Designing a minibinder for an archease domain-containing protein

Our target is an archease domain-containing protein from the bacterial candidate phyla: MGRYEFLEEVALADCAVDVEGNDLDDLFATAAAALADVMVDPATVPSTVERTIALTAPQLDLLLYDWLSELIYRKDRDREVFTRAEVRVSGAGPFELTARVHGGVLDPERTALRADAKAVTFHQFALTSTDGAWRARIVIDI

Our starting binder is a helical design of 63 residues: SLDELFDLKRELKEIRKILEYAEYTGEGLDEEIERLIEAAIEVIKAMIDAVRELIREEREAQQ

The two are predicted to dock like this:
């Protein structure tokens, strides 16, 4: 599992996070975990729901944006938050993502809510690699 | 229906993404394409409002 860090200097109603991964699969899985941690305390979400996701995009930055946006969409539609994901990213343009996501239904009585993630933005967005390791900066509108 | 509402919200997000990505990459868009996208955004927003009103009317009729 990669690492992520929330940034303290968030302008207005935004949350910025830096994500690291050992490869693309790890980066995307770590980004999903960070998104969940923005919204909830992950320890308070039981792992009772499992879903699959498949996406295609022509660029990796679009794929990462679409990945996190799909997780927000499912949270909005189904009231489900996914705290862990097993991700495979493949291709060289177009890129493909397949994932198995794990989490649970939001329960106001049991889930420690932090914030509502409304959208992923391209504000300050970055996705870079060095020596096979990957880093991203993602700004989430909360 | 709620299904129609969420379908429209997904469509709105996808079309707004076109504008946001163009700004992020710095490549820009042709002015006519940009105007068409903005017009489509306004149409989808109006459709969302209409679906919300139909849902509200259905709930009131069931009281």
């Amino acid at each position: 599992m990669g690492r992520y860090e929330f940034l303290e200097e968030v302008a207005l109603a935004d949350c910025a996070v830096d994500v690291e991964g050992n490869d693309l699969d790890d980066l995307f899985a770590t980004a999903a975990a960070a998104l969940a941690d923005v919204m909830v305390d992950p320890a308070t979400v039981p792992s009772t729901v499992e879903r699959t996701i498949a996406l295609t995009a022509p660029q990796l930055d679009l794929l990462l944006y679409d990945w996190l946006s799909e997780l927000i969409y499912r949270k909005d539609r189904d009231r489900e938050v996914f705290t862990r994901a097993e991700v495979r990213v493949s291709g060289a343009g177009p890129f493909e993502l397949t994932a198995r996501v794990h989490g649970g239904v939001l329960d106001p009585e049991r889930t420690a809510l932090r914030a509502d993630a409304k959208a992923v933005t391209f504000h300050q967005f970055a996705l870079t690699s060095t020596d096979g390791a990957w880093r991203a900066r993602i700004v989430i509108d909360i | 229906s709620l299904d129609e509402l969420f379908d429209l919200k997904r469509e709105l997000k996808e079309i707004r993404k076109i504008l946001e990505y163009a700004e992020y990459t710095g490549e820009g868009l042709d002015e006519e394409i940009e105007r068409l996208i903005e017009a489509a955004i306004e149409v989808i927003k109006a459709m969302i409002d209409a679906v919300r009103e139909l849902i509200r009317e259905e709930r009131e009729a069931q009281q």

The binder's first helix lies along a site with both charged and aromatic patches. At one end, binder Asp3 and Arg10 form salt bridges with target Arg77 and Glu70, while binder Phe6 rests against target Tyr73, Asp76 and Arg77. In the middle, binder Lys17 pairs with target Asp66. At the other end, binder Tyr21 and Tyr24 lean on target Phe122 and hydrogen-bond to target Asp61.

The structures and binding effects here are computed rather than measured, and they may be mistaken. Each round makes substitutions in the best design so far, which we call the incumbent.

We begin with D3G+F6Y+E20N, and predicted binding goes down sharply. No reliable bound arrangement emerges, so we can only reason from the old contacts. Glycine cannot keep the salt bridge to target Arg77 and tends to weaken helices, although the substitutions at binder Phe6 and Glu20 may also contribute.

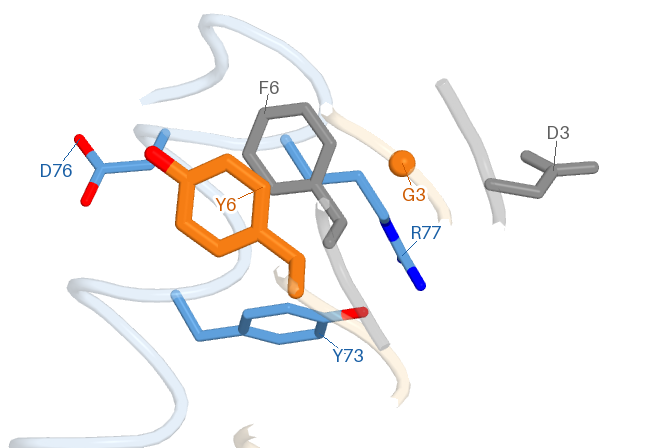
F6Y and D3G beside target Tyr73, Asp76 and Arg77, with old side chains in gray, new ones in orange and target residues in blue. Dashes in these pictures mark polar contacts in a single prediction; only those that persist from model to model count as bonds in the text.

With K13L+Y24A, the complex is predicted to be far tighter. Binder Lys13 lay against target Ser69, whereas leucine just grazes target Tyr65, Lys118 and Ala119. Alanine at 24 gives up the tyrosine's hydrogen bond and most of its packing. Elsewhere, binder Lys9 and Arg16 gain salt bridges to target Asp76 and Asp141, and binder Lys17 reaches target Phe122. Perhaps removing a positive charge near target Lys118 lets the helix settle better, but neither substitution is tested alone. This design becomes the incumbent.

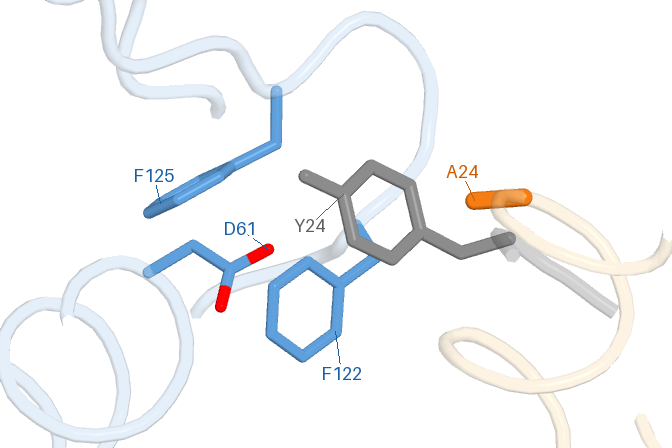
Y24A beside target Asp61, Phe122 and Phe125.

If the binder takes on D3E+E20D+E58A, we expect its engagement to be badly impaired. Glu3 keeps the bridge to target Arg77, and position 58, on the second helix, has no lasting target contact. The shorter Asp20 still touches target Phe122 but loses Glu20's hydrogen bond to that residue's backbone and its packing against target Thr121. That lost reach may matter, though contacts also shift elsewhere, with gains on the first helix and losses on the second.

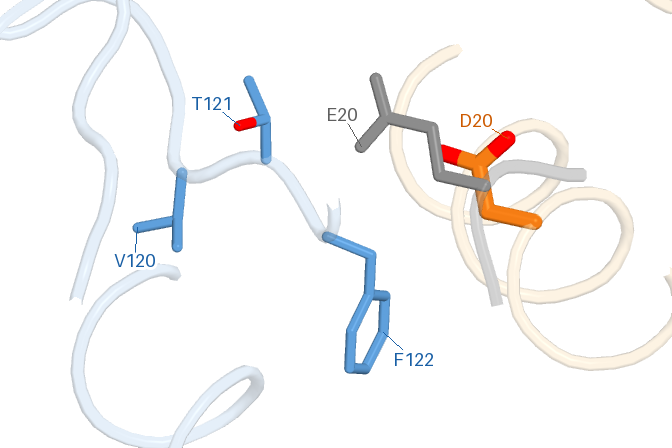
E20D beside target Val120, Thr121 and Phe122.

Modelled binding after K17G+Y21A is far worse than the incumbent's, with no convincing placement on the target. Binder Lys17 had bridged to target Asp66 and lain along Tyr65, while binder Tyr21 had covered target Asp61, Leu62 and Phe122. Cutting both side chains away presumably hollows out this stretch of the interface.

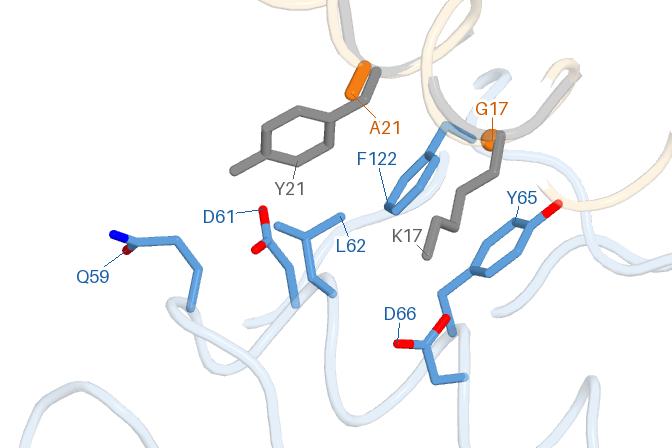
Y21A and K17G, laid onto the earlier design's pose, near target Asp61, Leu62, Tyr65, Asp66 and Phe122.

Predicted affinity after F6V+K17E+Y21H is greatly reduced, and the binder's position becomes uncertain. Glu17 would face target Asp66 with a like charge, while valine and histidine offer less packing surface than the rings they replace. Any of these could contribute.

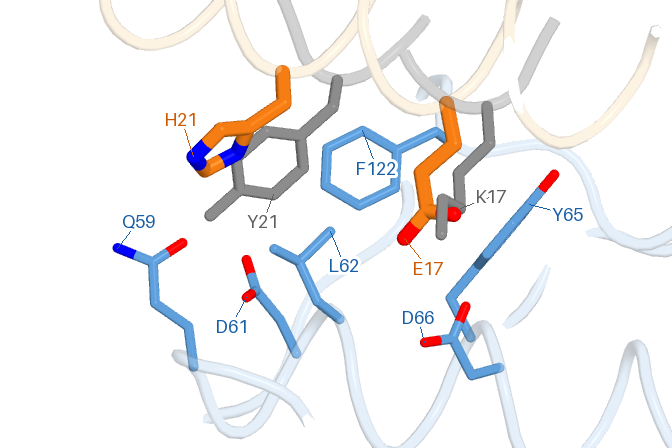
K17E and Y21H near target Asp61, Leu62, Tyr65, Asp66 and Phe122.

The next round tries K17Y+K45F+R59S, and computed binding falls steeply, leaving no dependable structure. Tyrosine at 17 cannot supply the charge that suited target Asp66. On the binder's second helix, Lys45 only brushed target Asp141, but Arg59 hydrogen-bonded to the backbone of target Asp76 and Arg77, probably beyond a serine's reach.

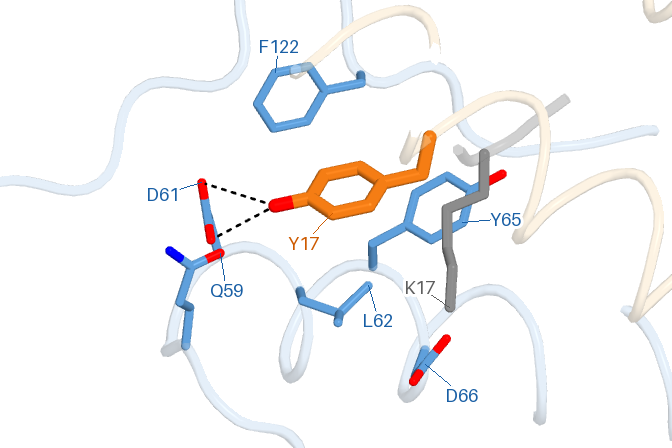
K17Y near target Tyr65, Asp66 and Phe122.

The complex bearing D3Q+E20Y is predicted to be looser than the incumbent's. Gln3 trades the salt bridge with target Arg77 for a hydrogen bond to target Tyr73. Tyr20 still lies against target Phe122 but no longer bonds to its backbone. Binder Arg16 also loses its bridge to target Asp141, and binder Tyr21 its hydrogen bond to target Asp61. New contacts from binder Asp7, Lys9 and Leu13 apparently do not compensate.

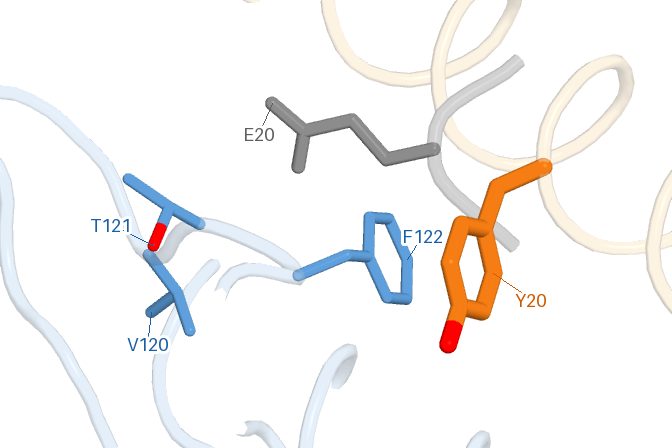
E20Y beside target Val120, Thr121 and Phe122.

Give the binder D3Q+L13R+K17T, and its engagement is expected to suffer severely. We have no trustworthy complex to inspect, but the substitutions remove the charged partners of target Arg77 and Asp66. Arginine at 13 may also bring an unwelcome positive charge toward target Lys118.

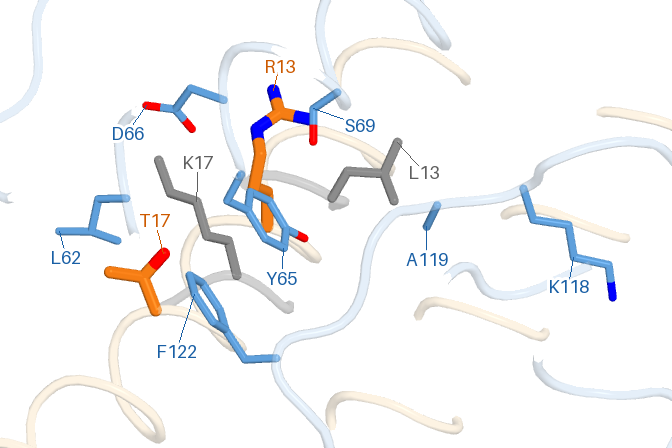
L13R and K17T, laid onto the earlier design's pose, near target Tyr65, Asp66, Lys118 and Ala119.

After F6Y+Y21M, predicted binding is much worse than the incumbent's. Binder Tyr6 keeps the packing against target Asp76 and Arg77 and adds a hydrogen bond to the Asp76 backbone. Binder Met21 still meets target Leu62 and Phe122 but loses both the packing and the hydrogen bond with target Asp61. This suggests that hydrophobic contact alone is not enough at 21, though Tyr6 could carry a cost too.

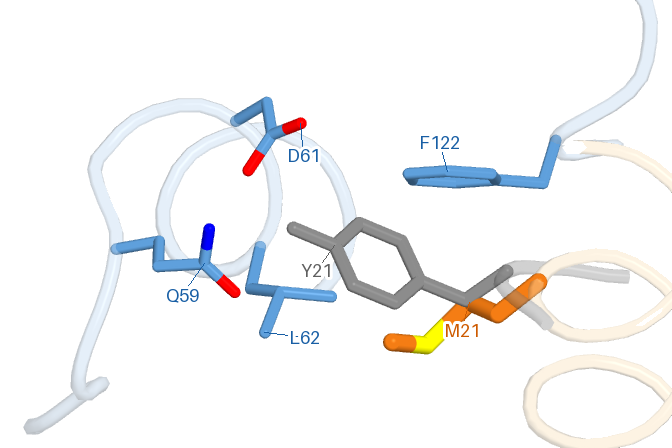
Y21M beside target Gln59, Asp61, Leu62 and Phe122.

Computed affinity after F6K+Y21W is far lower, and no clear binding mode appears. Lysine replaces a ring with a positive charge next to target Arg77. Tryptophan keeps position 21 aromatic, but it is bulkier and lacks the hydroxyl that suited target Asp61. Either could disturb the fit.

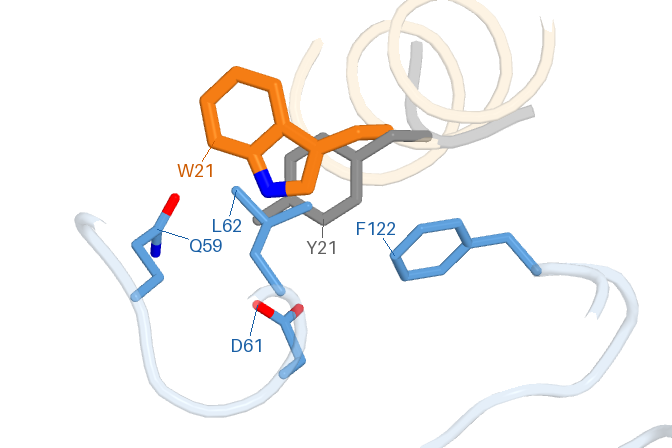
Y21W beside target Gln59, Asp61, Leu62 and Phe122.

What happens with R10L+E20D+R59Q is that predicted binding drops a long way, and the binder finds no definite seat. Leucine cannot keep binder Arg10's salt bridge to target Glu70. Asp20 again shortens the reach toward target Phe122, and Gln59 may fall short of the target backbone that arginine held.

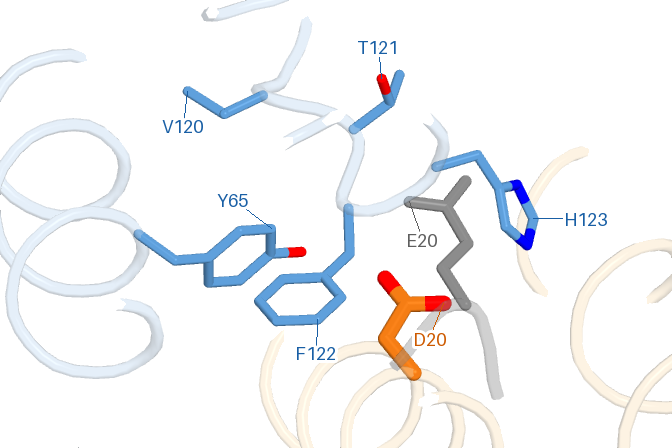
E20D among target Tyr65, Val120, Thr121, Phe122 and His123.

With K17D+E20Q+K45A, we expect a far looser complex, and its geometry is unresolved. Aspartate at 17 would turn attraction to target Asp66 into repulsion. That is a plausible cause, though the binder also loses Glu20's charge and Lys45's glancing contact with target Asp141.

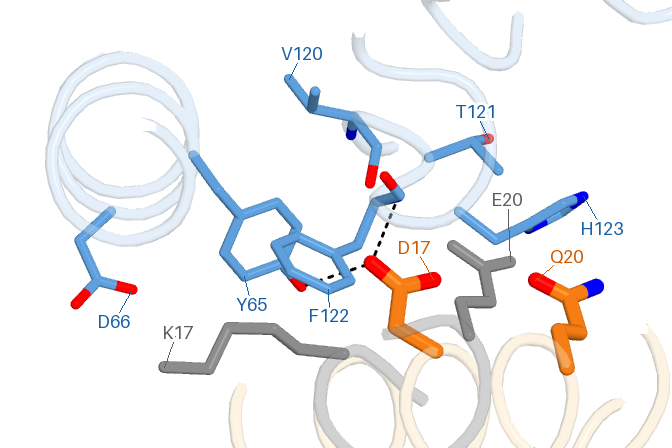
K17D and E20Q near target Tyr65, Asp66, Thr121 and Phe122.

If the binder takes on A24Y+I33Q+I44V, its engagement is predicted to be enhanced. Where alanine only skimmed target Phe122, the restored Tyr24 sits against target Asp61, Phe122 and Phe125 and hydrogen-bonds to Asp61, although binder Lys17 loses touch with Phe122. A ring tipped with a hydroxyl suits this aromatic patch with its acidic edge, so Tyr24 is the likeliest contributor. Positions 33 and 44 on the second helix make no persistent target contact, but could act indirectly. All three substitutions pass into the new incumbent.

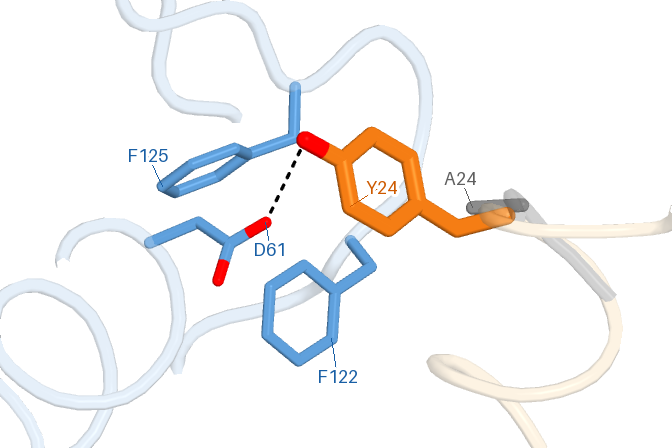
A24Y beside target Asp61, Phe122 and Phe125.

With L13K+I41V+V44I, modelled binding goes down heavily, and no firm placement emerges. Lysine returns a positive charge to where leucine sat near target Lys118, which may be unfavorable. Yet the starting design had a modelled interface with Lys13, and binder positions 41 and 44 have no regular target contact, so the contacts explain this only in part.

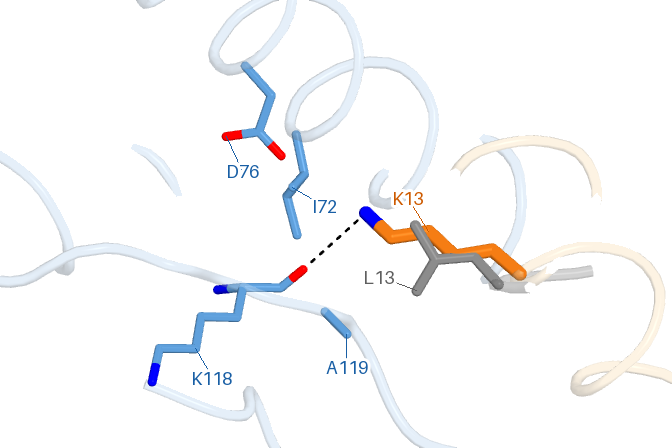
L13K near target Ile72, Asp76, Lys118 and Ala119.

The complex carrying L13Y+R16Y+K45W is computed to be much looser than the incumbent's. Binder Tyr13 gains a hydrogen bond to the backbone of target Lys118, and binder Trp45 spreads over target Lys118, Ala119 and Asp141. But Tyr16 makes only faint contacts where arginine bridged to target Asp141, and binder Asp49 loses its bridge to target Lys118. Aromatic bulk seems a poor exchange for charge pairing here.

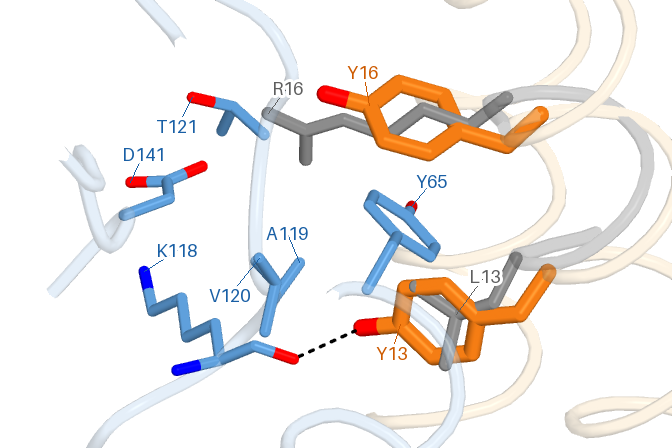
R16Y and L13Y near target Tyr65, Lys118, Ala119 and Asp141.

Introduce Y21I+R59K, and predicted engagement is strongly impaired, with no credible bound structure. Isoleucine has no hydroxyl to offer target Asp61. Lysine keeps the charge at binder position 59 but lacks arginine's broad hydrogen-bonding head, which may matter along the backbone of target Asp76 and Arg77.

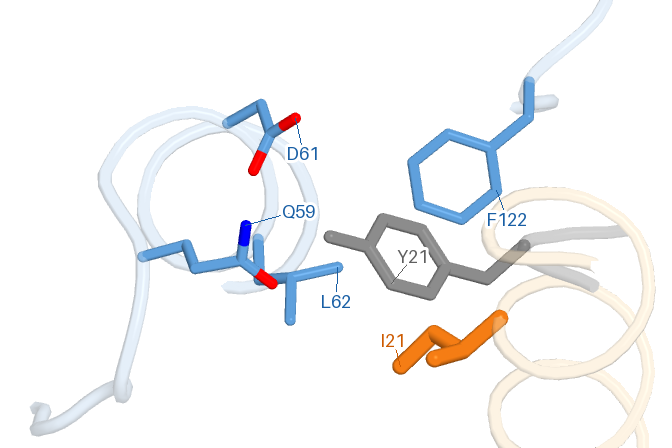
Y21I beside target Gln59, Asp61, Leu62 and Phe122.

Binding after R10E+E20A is predicted to be far worse than the incumbent's, and the binder cannot be placed reliably. Glu10 would probably repel target Glu70, while Ala20 has no side-chain group to hydrogen-bond with the backbone of target Phe122. The incumbent stands.

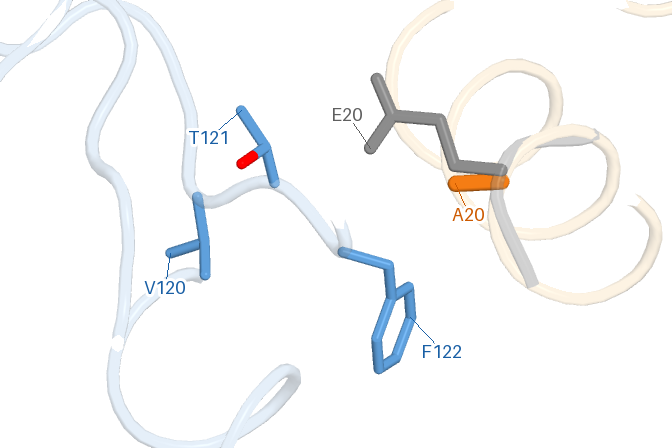
E20A, laid onto the earlier design's pose, beside target Val120, Thr121 and Phe122.

The best design overall thus carries K13L+I33Q+I44V, with Tyr24 removed and then restored, and it is predicted to bind far better than the start: SLDELFDLKRELLEIRKILEYAEYTGEGLDEEQERLIEAAIEVVKAMIDAVRELIREEREAQQ

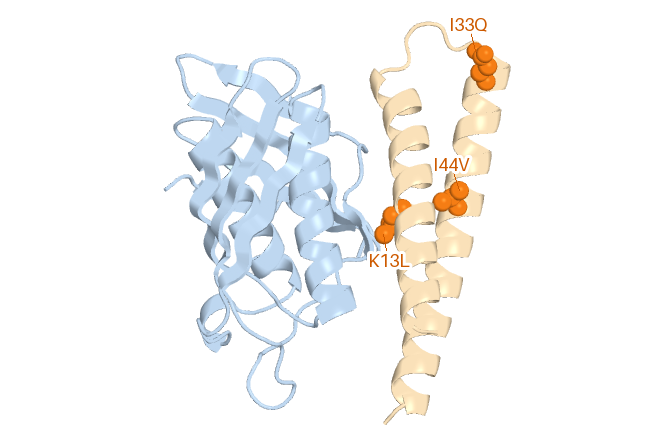
The whole final complex, with the target in pale blue, the binder in pale orange and the side chains changed by K13L+I33Q+I44V as orange spheres.

So what does this target want from a binder? The predictions favor tyrosines at binder positions 21 and 24, with their rings against the patch around target Phe122 and their hydroxyls available to target Asp61. Beside them, they favor a glutamate at 20, long enough to reach the target backbone, and at 13 a modest, uncharged side chain such as leucine.

Along the rest of the site, they favor matched charges. Binder Asp3, Lys9, Arg10, Arg16 and Lys17 pair with target Arg77, Asp76, Glu70, Asp141 and Asp66, respectively, while binder Phe6 supplies packing near target Arg77. From the second helix, binder Asp49 and Arg52 pair with target Lys118 and Asp116, and binder Arg59 holds the target backbone.

The predictions argue against acids at binder positions 10 and 17, positive charge at 13, a shorter side chain at 20, replacing Tyr21, and trading salt bridges for aromatic bulk. Because every round changes several residues together, each of these preferences remains an inference.